# Mutating a minibinder against the lambda side tail fibre

The target is side tail fibre repeat 2 of Stf, from bacteriophage lambda.

Target sequence: MPTASYVKYTAAIEPLLEGINAGTDSWKIALALTVNAADTTFTAGTTDLATAGGYTAGGNAASITSATQTAGTYKLVLASPAVWTGSGAGFTFRYAILWDATTSTPVAYWDYGSSVTVASGDAVTVTLDATNGVFQAT

Starting binder sequence: SIEEEVLEEALELIEELEEDFKKYLEGERPVEVATKDGEPVIAKKPSKNSEAALLRIYKNAKKEILRQVISRYYDSEEEAQEAFARLVERVQ

Predicted structure:
């Protein structure tokens, strides 16, 4: 089974502490063929795939399930985004990007190690971890 | 030059894409997501699309790689579009 690698964007820690309101901001999962961990800004259709083939630039919303601490460990838990269904010419991706759409801040990405082709009629589900969330702070 | 750097990076990524696409044409399964602490699970329904449809998707993915790489080297959208027009035939 291929293993996805979780990578934090280099600059994200500062806005996570100073500008992002993780418990109220709008979060999205976007899909891309390349990423750059040095990016400080997310621009829909530039940072991710362009709108085409069943994908809409910016990706899909991931609503907040919980954003709280337990025993000094904060967790942001997001619900999984809506399914992507390929249409027309379809699309291809390799990375899933977590970004804050309120502040246009990319926070982390997952590298699946190989590209995924989504042809017309194919469906892709990205299921987020309901226990550990998408990030934690201790 | 900037265009040489763009092309080199794009072609390297396209080589990886081509290998993945060959496996897909050979009937290999969609990517199963590896589950790890804090990592998402991705599931893809198997495709029944024709080889011609899949080849079209591959051709478009090469162009998309080029577009994303170009966006890292050019600050202006106009310059990026001009670079894309000059380089797109080089990645076909």
């Amino acid at each position: 089974m291929p293993t996805a690698s979780y990578v934090k964007y280099t600059a994200a820690i500062e806005p996570l502490l100073e500008g992002i309101n993780a418990g109220t901001d709008s979060w999205k999962i976007a899909l891309a063929l390349t990423v750059n961990a040095a990016d400080t800004t997310f621009t829909a259709g530039t940072t991710d795939l362009a709108t085409a083939g069943g994908y809409t630039a910016g990706g899909n919303a991931a609503s907040i399930t919980s954003a709280t601490q337990t025993a000094g460990t904060y967790k942001l838990v997001l619900a999984s985004p809506a399914v992507w269904t390929g249409s027309g010419a379809g699309f291809t991706f390799r990375y899933a990007i977590l970004w804050d759409a309120t502040t246009s801040t990319p926070v982390a990405y997952w590298d699946y190690g190989s590209s995924v082709t989504v042809a017309s009629g194919d469906a892709v589900t990205v299921t987020l971890d309901a226990t550990n969330g998408v990030f934690q702070a201790t | 030059s900037i265009e040489e750097e763009v092309l080199e990076e794009a072609l390297e990524l396209i080589e990886e894409l081509e290998e993945d696409f060959k496996k897909y044409l050979e009937g290999e399964r969609p990517v199963e997501v590896a589950t790890k602490d804090g990592e998402p699970v991705i599931a893809k329904k198997p495709s029944k699309n024709s080889e011609a449809a899949l080849l079209r998707i591959y051709k478009n993915a090469k162009k998309e790689i080029l577009r994303q790489v170009i966006s890292r080297y050019y600050d202006s959208e106009e310059e990026a579009q001009e670079a894309f027009a000059r380089l797109v035939e080089r990645v076909q």

Every structure and binding effect described here is a computational prediction, not a measurement.

Variant 1. Four binder mutations, E to D at position 32, A to Q at 34, K to Y at 36 and I to F at 57, are together expected to reduce affinity. The three original loop residues only graze the target, while I57 in helix 2 nestles against target A89, F91, T117 and A119. The variant has no reliable pose. A phenyl ring may crowd that patch, but no mutation can be blamed individually.

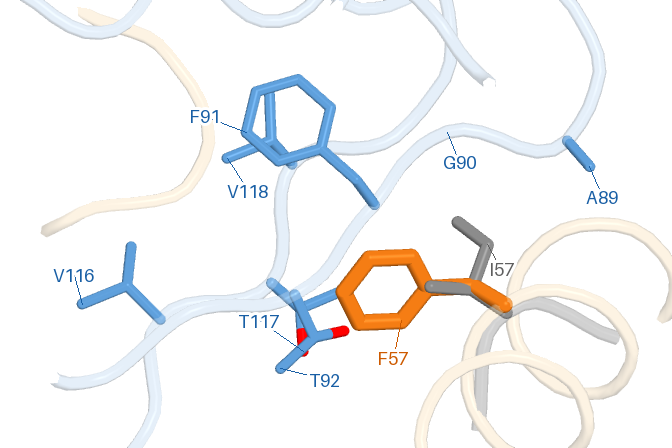
I to F at position 57, overlaid on the earlier pose near target A89, F91 and T117, with the old side chain gray, the new one orange and target residues blue. Only one of the repeated predictions is pictured each time, with dashes for its possible hydrogen bonds; the text follows the consensus of the predictions, so the two can differ.

Variant 2. Combining E to P at position 32, N to Q at 49, R to E at 56 and E to D at 64 is predicted to boost binding. Loop residue Q49 keeps the contact with target A119 and the hydrogen bond to the S120 backbone. In helix 2, the shorter D64 retains target L49 but gives up L33 and A50. The contacts offer no clear reason for the gain. All four mutations carry forward in the current lead.

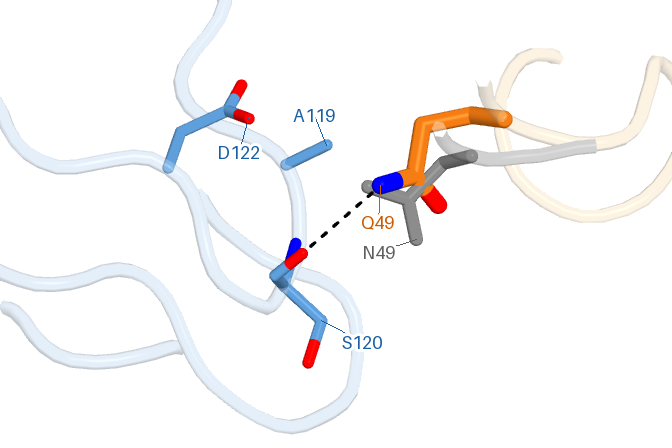
N to Q at position 49, beside target A119, S120 and D122.

Variant 3. A to L at position 61 is strongly disfavored by the calculation. This helix 2 alanine lies against target T92, and with leucine the binder cannot be placed confidently. The gap probably fits a methyl group and little more.

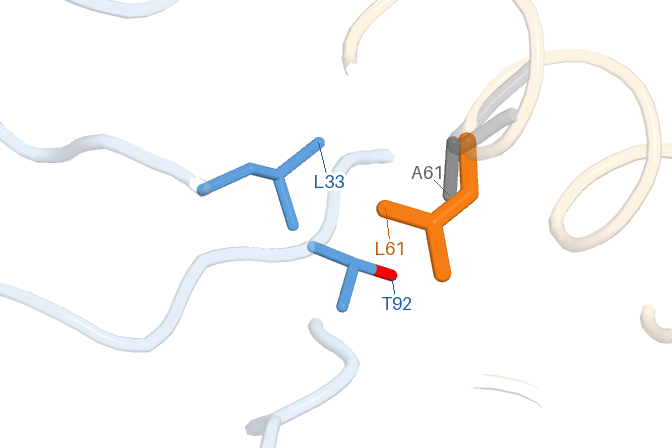
A to L at position 61, with target L33 and T92.

Variant 4. For D to E at position 20, the predicted effect is sharply negative. D20 in helix 1 rests on target S114 and S115, hydrogen bonding to the latter's side chain and backbone. Glutamate yields no dependable pose despite having the same charge, suggesting that these bonds need aspartate's shorter reach.

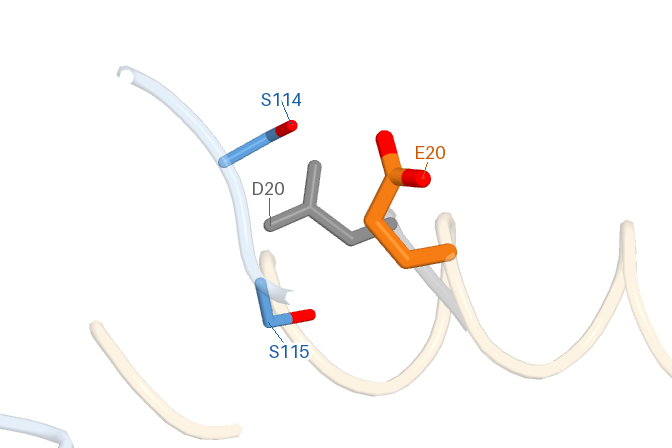
D to E at position 20, with target S114 and S115.

Variant 5. E to L at position 39 leaves predicted binding about the same. The loop glutamate touches target W110, and leucine adds target A4 and Y6, while binder V33 loses target M1. The extra hydrophobic contact brings no net benefit, and the mutation is not kept.

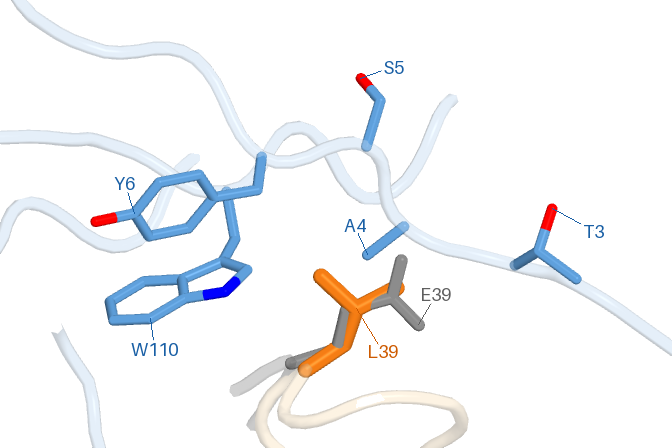
E to L at position 39, near target A4, Y6 and W110.

Variant 6. Y to R at position 24 with R to E at 67 is expected to reduce affinity greatly. Y24 in helix 1 leans on target T117, whereas R67 in helix 2 only brushes G45 and A50. Lost aromatic packing or the altered charges could be responsible, but there is no trustworthy pose to inspect.

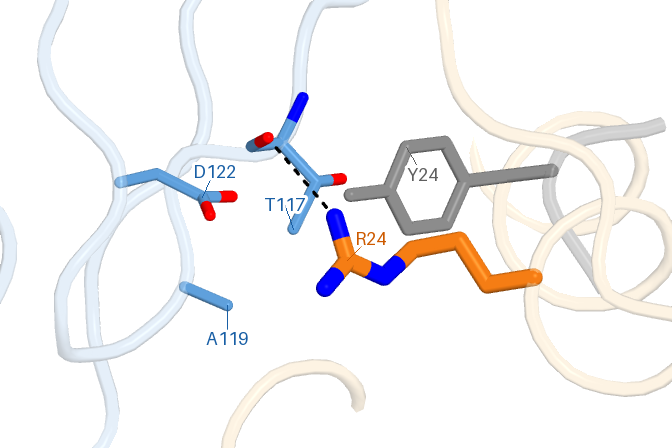
Y to R at position 24, near target T117, A119 and D122.

Variant 7. Pairing E to L at position 39 with Q to F at 68 badly underperforms in silico. Q68 in helix 2 hydrogen bonds to the target backbone at L33, T34 and T47, which a phenyl ring cannot do, and no convincing pose emerges. Since L39 alone is neutral, suspicion falls on F68.

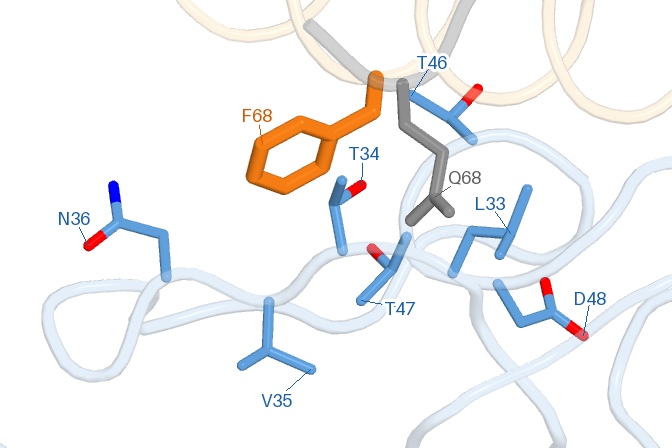
Q to F at position 68, with target L33, T34 and T47.

Variant 8. L to F at position 17 is favored by the calculation. The helix 1 leucine hardly reaches target L33, T92 and S115, while the larger ring settles onto T92, plausibly filling spare room. The binder's loop also trades contacts with target W110 and D129 for hydrogen bonds from V41 to target T125. F17 joins the current lead.

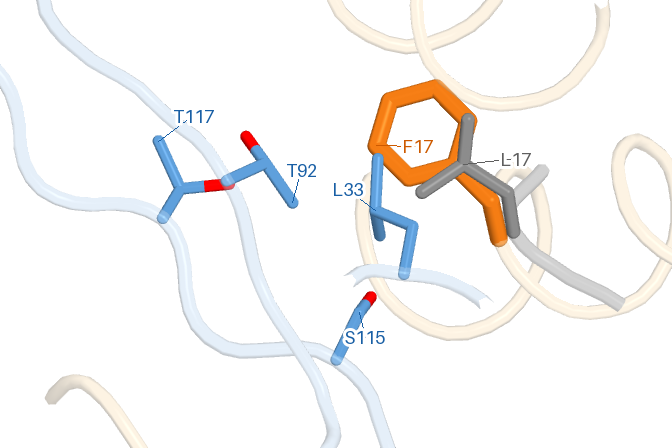
L to F at position 17, with target L33, T92 and S115.

Variant 9. E to S at position 16 plus Q to Y at 49 is predicted to diminish binding severely. Serine removes the salt bridge from helix 1 to target R94. Tyrosine still meets target A119 but loses the hydrogen bond to the S120 backbone, as does nearby binder S47. Either mutation could account for the drop.

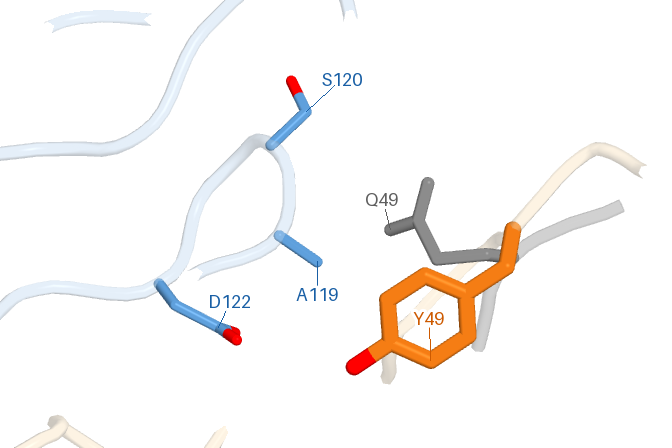
Q to Y at position 49, beside target A119, S120 and D122.

Variant 10. The predicted effect of F to L at position 17 with P to R at 40 is negative. Leucine gives up the packing against target T92, and the loop arginine, like proline, makes only glancing contact. The pose shifts and the bonds to target T125 disappear. This fits a useful role for F17, though R40 may contribute to the loss.

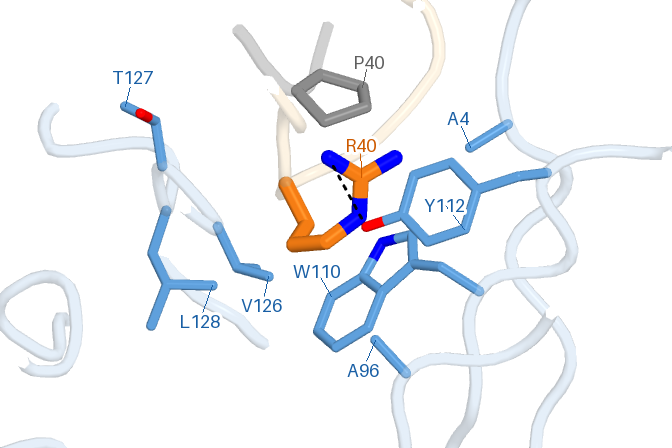
P to R at position 40, with the old binder overlaid on the new pose near target Y112 and T127.

Variant 11. Q to F at position 68, now alone, is heavily disfavored by the calculation. Glutamine's bonds to the backbone of target L33, T34 and T47 are again unavailable, and the pose is again uncertain. F68 is thus enough to do the damage, perhaps by forcing a bulky ring against polar backbone.

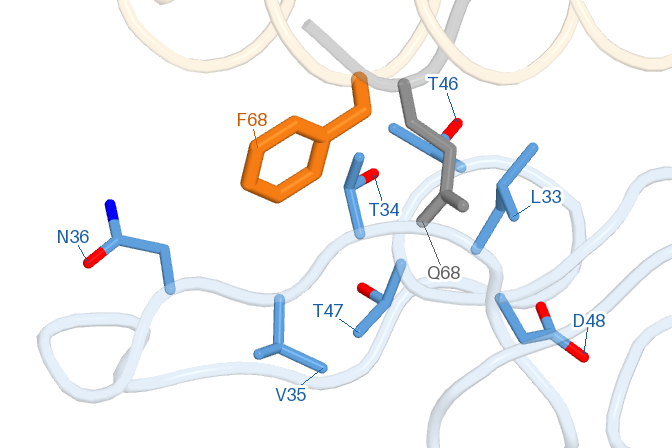
Q to F at position 68, among target L33, T34, T46 and T47.

Variant 12. I to S at position 42 is expected to enhance affinity. By now this loop isoleucine only skims target A123 and V124, and serine makes no lasting contact. Hydrogen bonds to target T125 and S120 are lost elsewhere, so the contacts do not explain the gain. A polar residue may simply suit an exposed loop. S42 is kept.

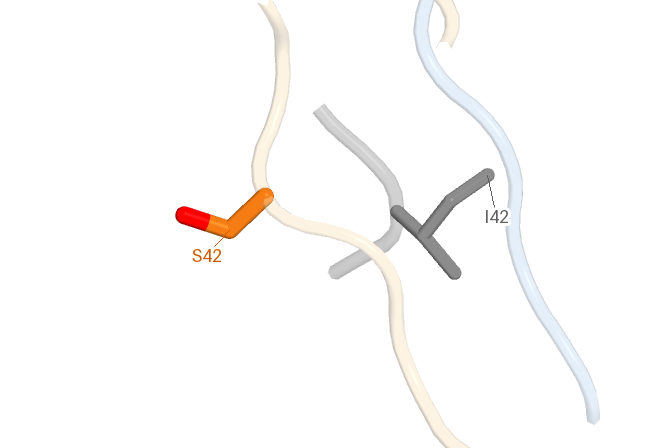
I to S at position 42, with the old binder overlaid on the new pose and no target residue close enough to draw.

Variant 13. A to S at position 53 with Q to A at 68, both in helix 2, outperforms the current lead in silico. S53 gains contact with target A89, while A68 surrenders glutamine's hydrogen bonds. The pose shifts, moving binder I57 off target A119 and onto A89, G90 and T117. Both mutations carry forward, with neither isolated. Q68's bonds are dispensable here, so phenylalanine's problem may well be bulk.

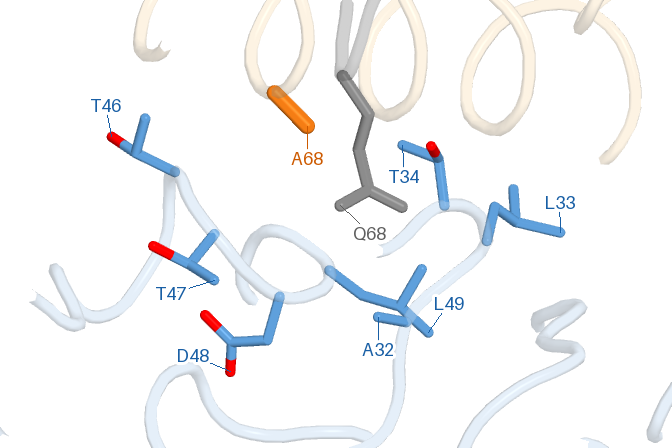
Q to A at position 68, near target T34, T46 and T47.

Variant 14. R to Y at position 29 is predicted to diminish binding substantially. Neither side chain at this loop position holds a stable contact with the target, so the interface leaves the result unexplained.

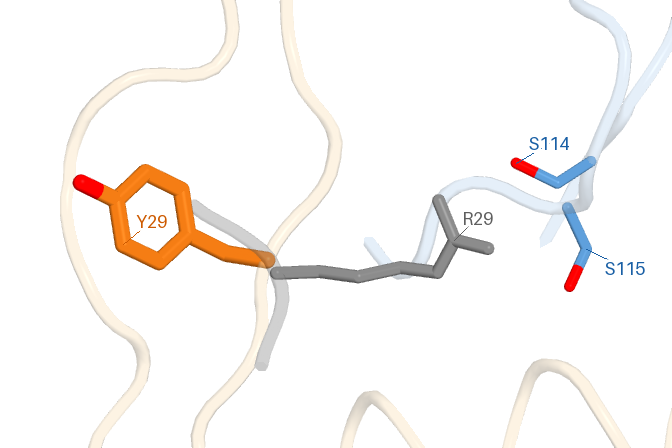
R to Y at position 29, with target S114 and S115.

Variant 15. The calculation favors L to A at position 13 together with V to A at 41. Position 13 in helix 1 grazes target T34 before and after, and A41 in the loop just reaches T125. Elsewhere, binder R72 gains a hydrogen bond to the target V35 backbone, so the benefit may be indirect. Both alanines enter the current lead.

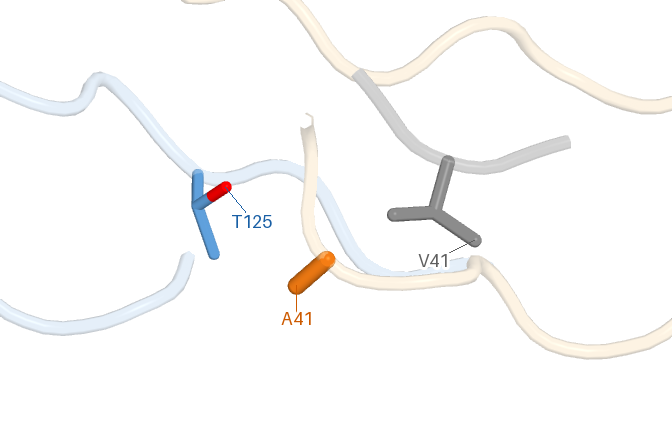
V to A at position 41, with the old binder overlaid on the new pose near target T125.

Variant 16. E to N at position 39 is essentially neutral in silico. Neither residue engages the target steadily from this loop, and although binder I57 picks up target T92, the current lead stays as it is.

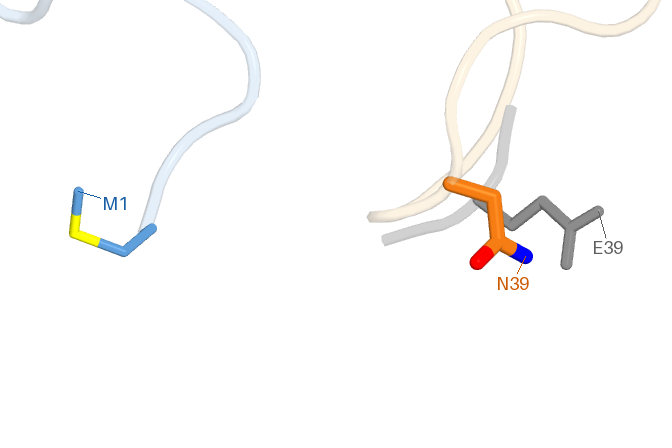
E to N at position 39, with target M1.

Variant 17. R to Q at position 67 and R to T at 72, both in helix 2, have a strongly negative predicted effect. Q67 preserves the contact with target T46. T72 keeps target N36 and bonds to target D39, but loses arginine's hydrogen bonds to T34 and the V35 backbone. That makes position 72 the likelier cause, though it is not tested alone.

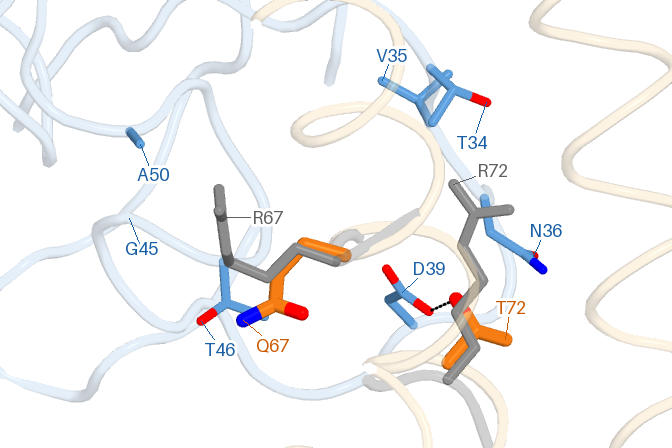
R to T at position 72 and R to Q at 67, with target T34, V35, N36, D39 and T46.

Variant 18. D to Q at position 64 is expected to reduce affinity. Both residues touch target L49, but glutamine lacks the hydrogen bond that aspartate now makes to the target A50 backbone, and binder R67 loses target T46. The shorter side chain seems to fit this pose better.

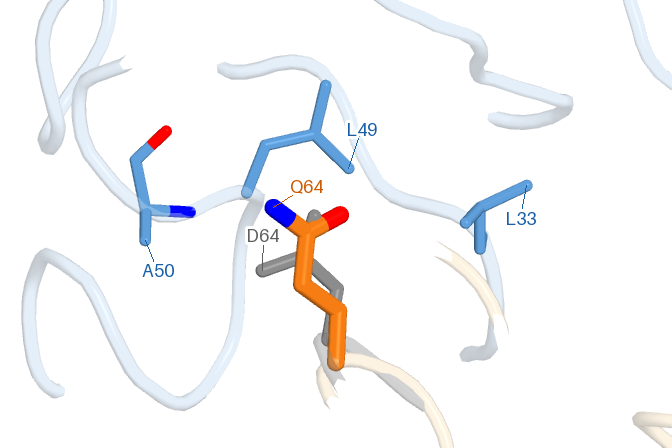
D to Q at position 64, with target L33, L49 and A50.

The best design is variant 15, which far outperforms the start in silico and has a confidently predicted interface. It carries A13, F17, P32, A41, S42, Q49, S53, E56, D64 and A68.

Final binder sequence: SIEEEVLEEALEAIEEFEEDFKKYLEGERPVPVATKDGEPASAKKPSKQSEASLLEIYKNAKKDILRAVISRYYDSEEEAQEAFARLVERVQ

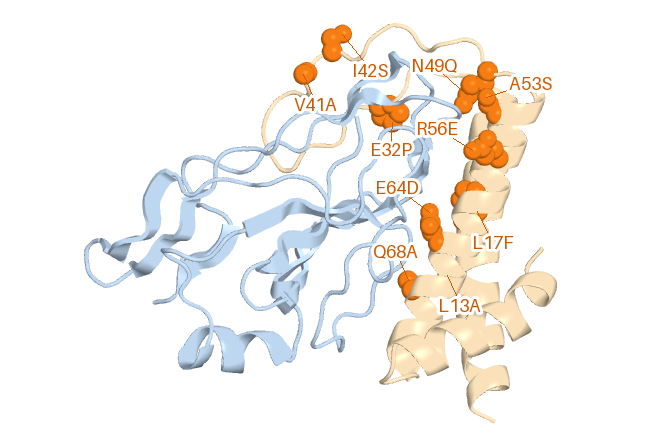
The final complex, with the target pale blue, the binder pale orange and side chains that differ from the start as orange spheres.

Against this target, the predictions favor an interface carried mainly by two helices. On helix 1, they favor an aromatic ring at position 17 against target T92 and a short acid at 20 against S114 and S115, both supported by single mutations. Paired mutations also suggest keeping E16 for its salt bridge to target R94 and Y24 for packing against T117.

On helix 2, the favored pattern places S53, E56 and hydrophobic I57 around target A89, a small residue at 61, aspartate at 64 by target L49 and A50, and I65 against target L33. R67 meets target T46, and the long R72 supplies hydrogen bonds to target T34 and V35. In the binder's loop, polar S47 bonds to the target S120 backbone and Q49 rests on target A119.

The calculations argue against leucine at 61, phenylalanine at 68, glutamate at 20, glutamine at 64 and, for unclear reasons, tyrosine at 29. They are indifferent to the substitutions tried at 39 and prefer serine to isoleucine at 42, so more contact does not always mean better predicted binding.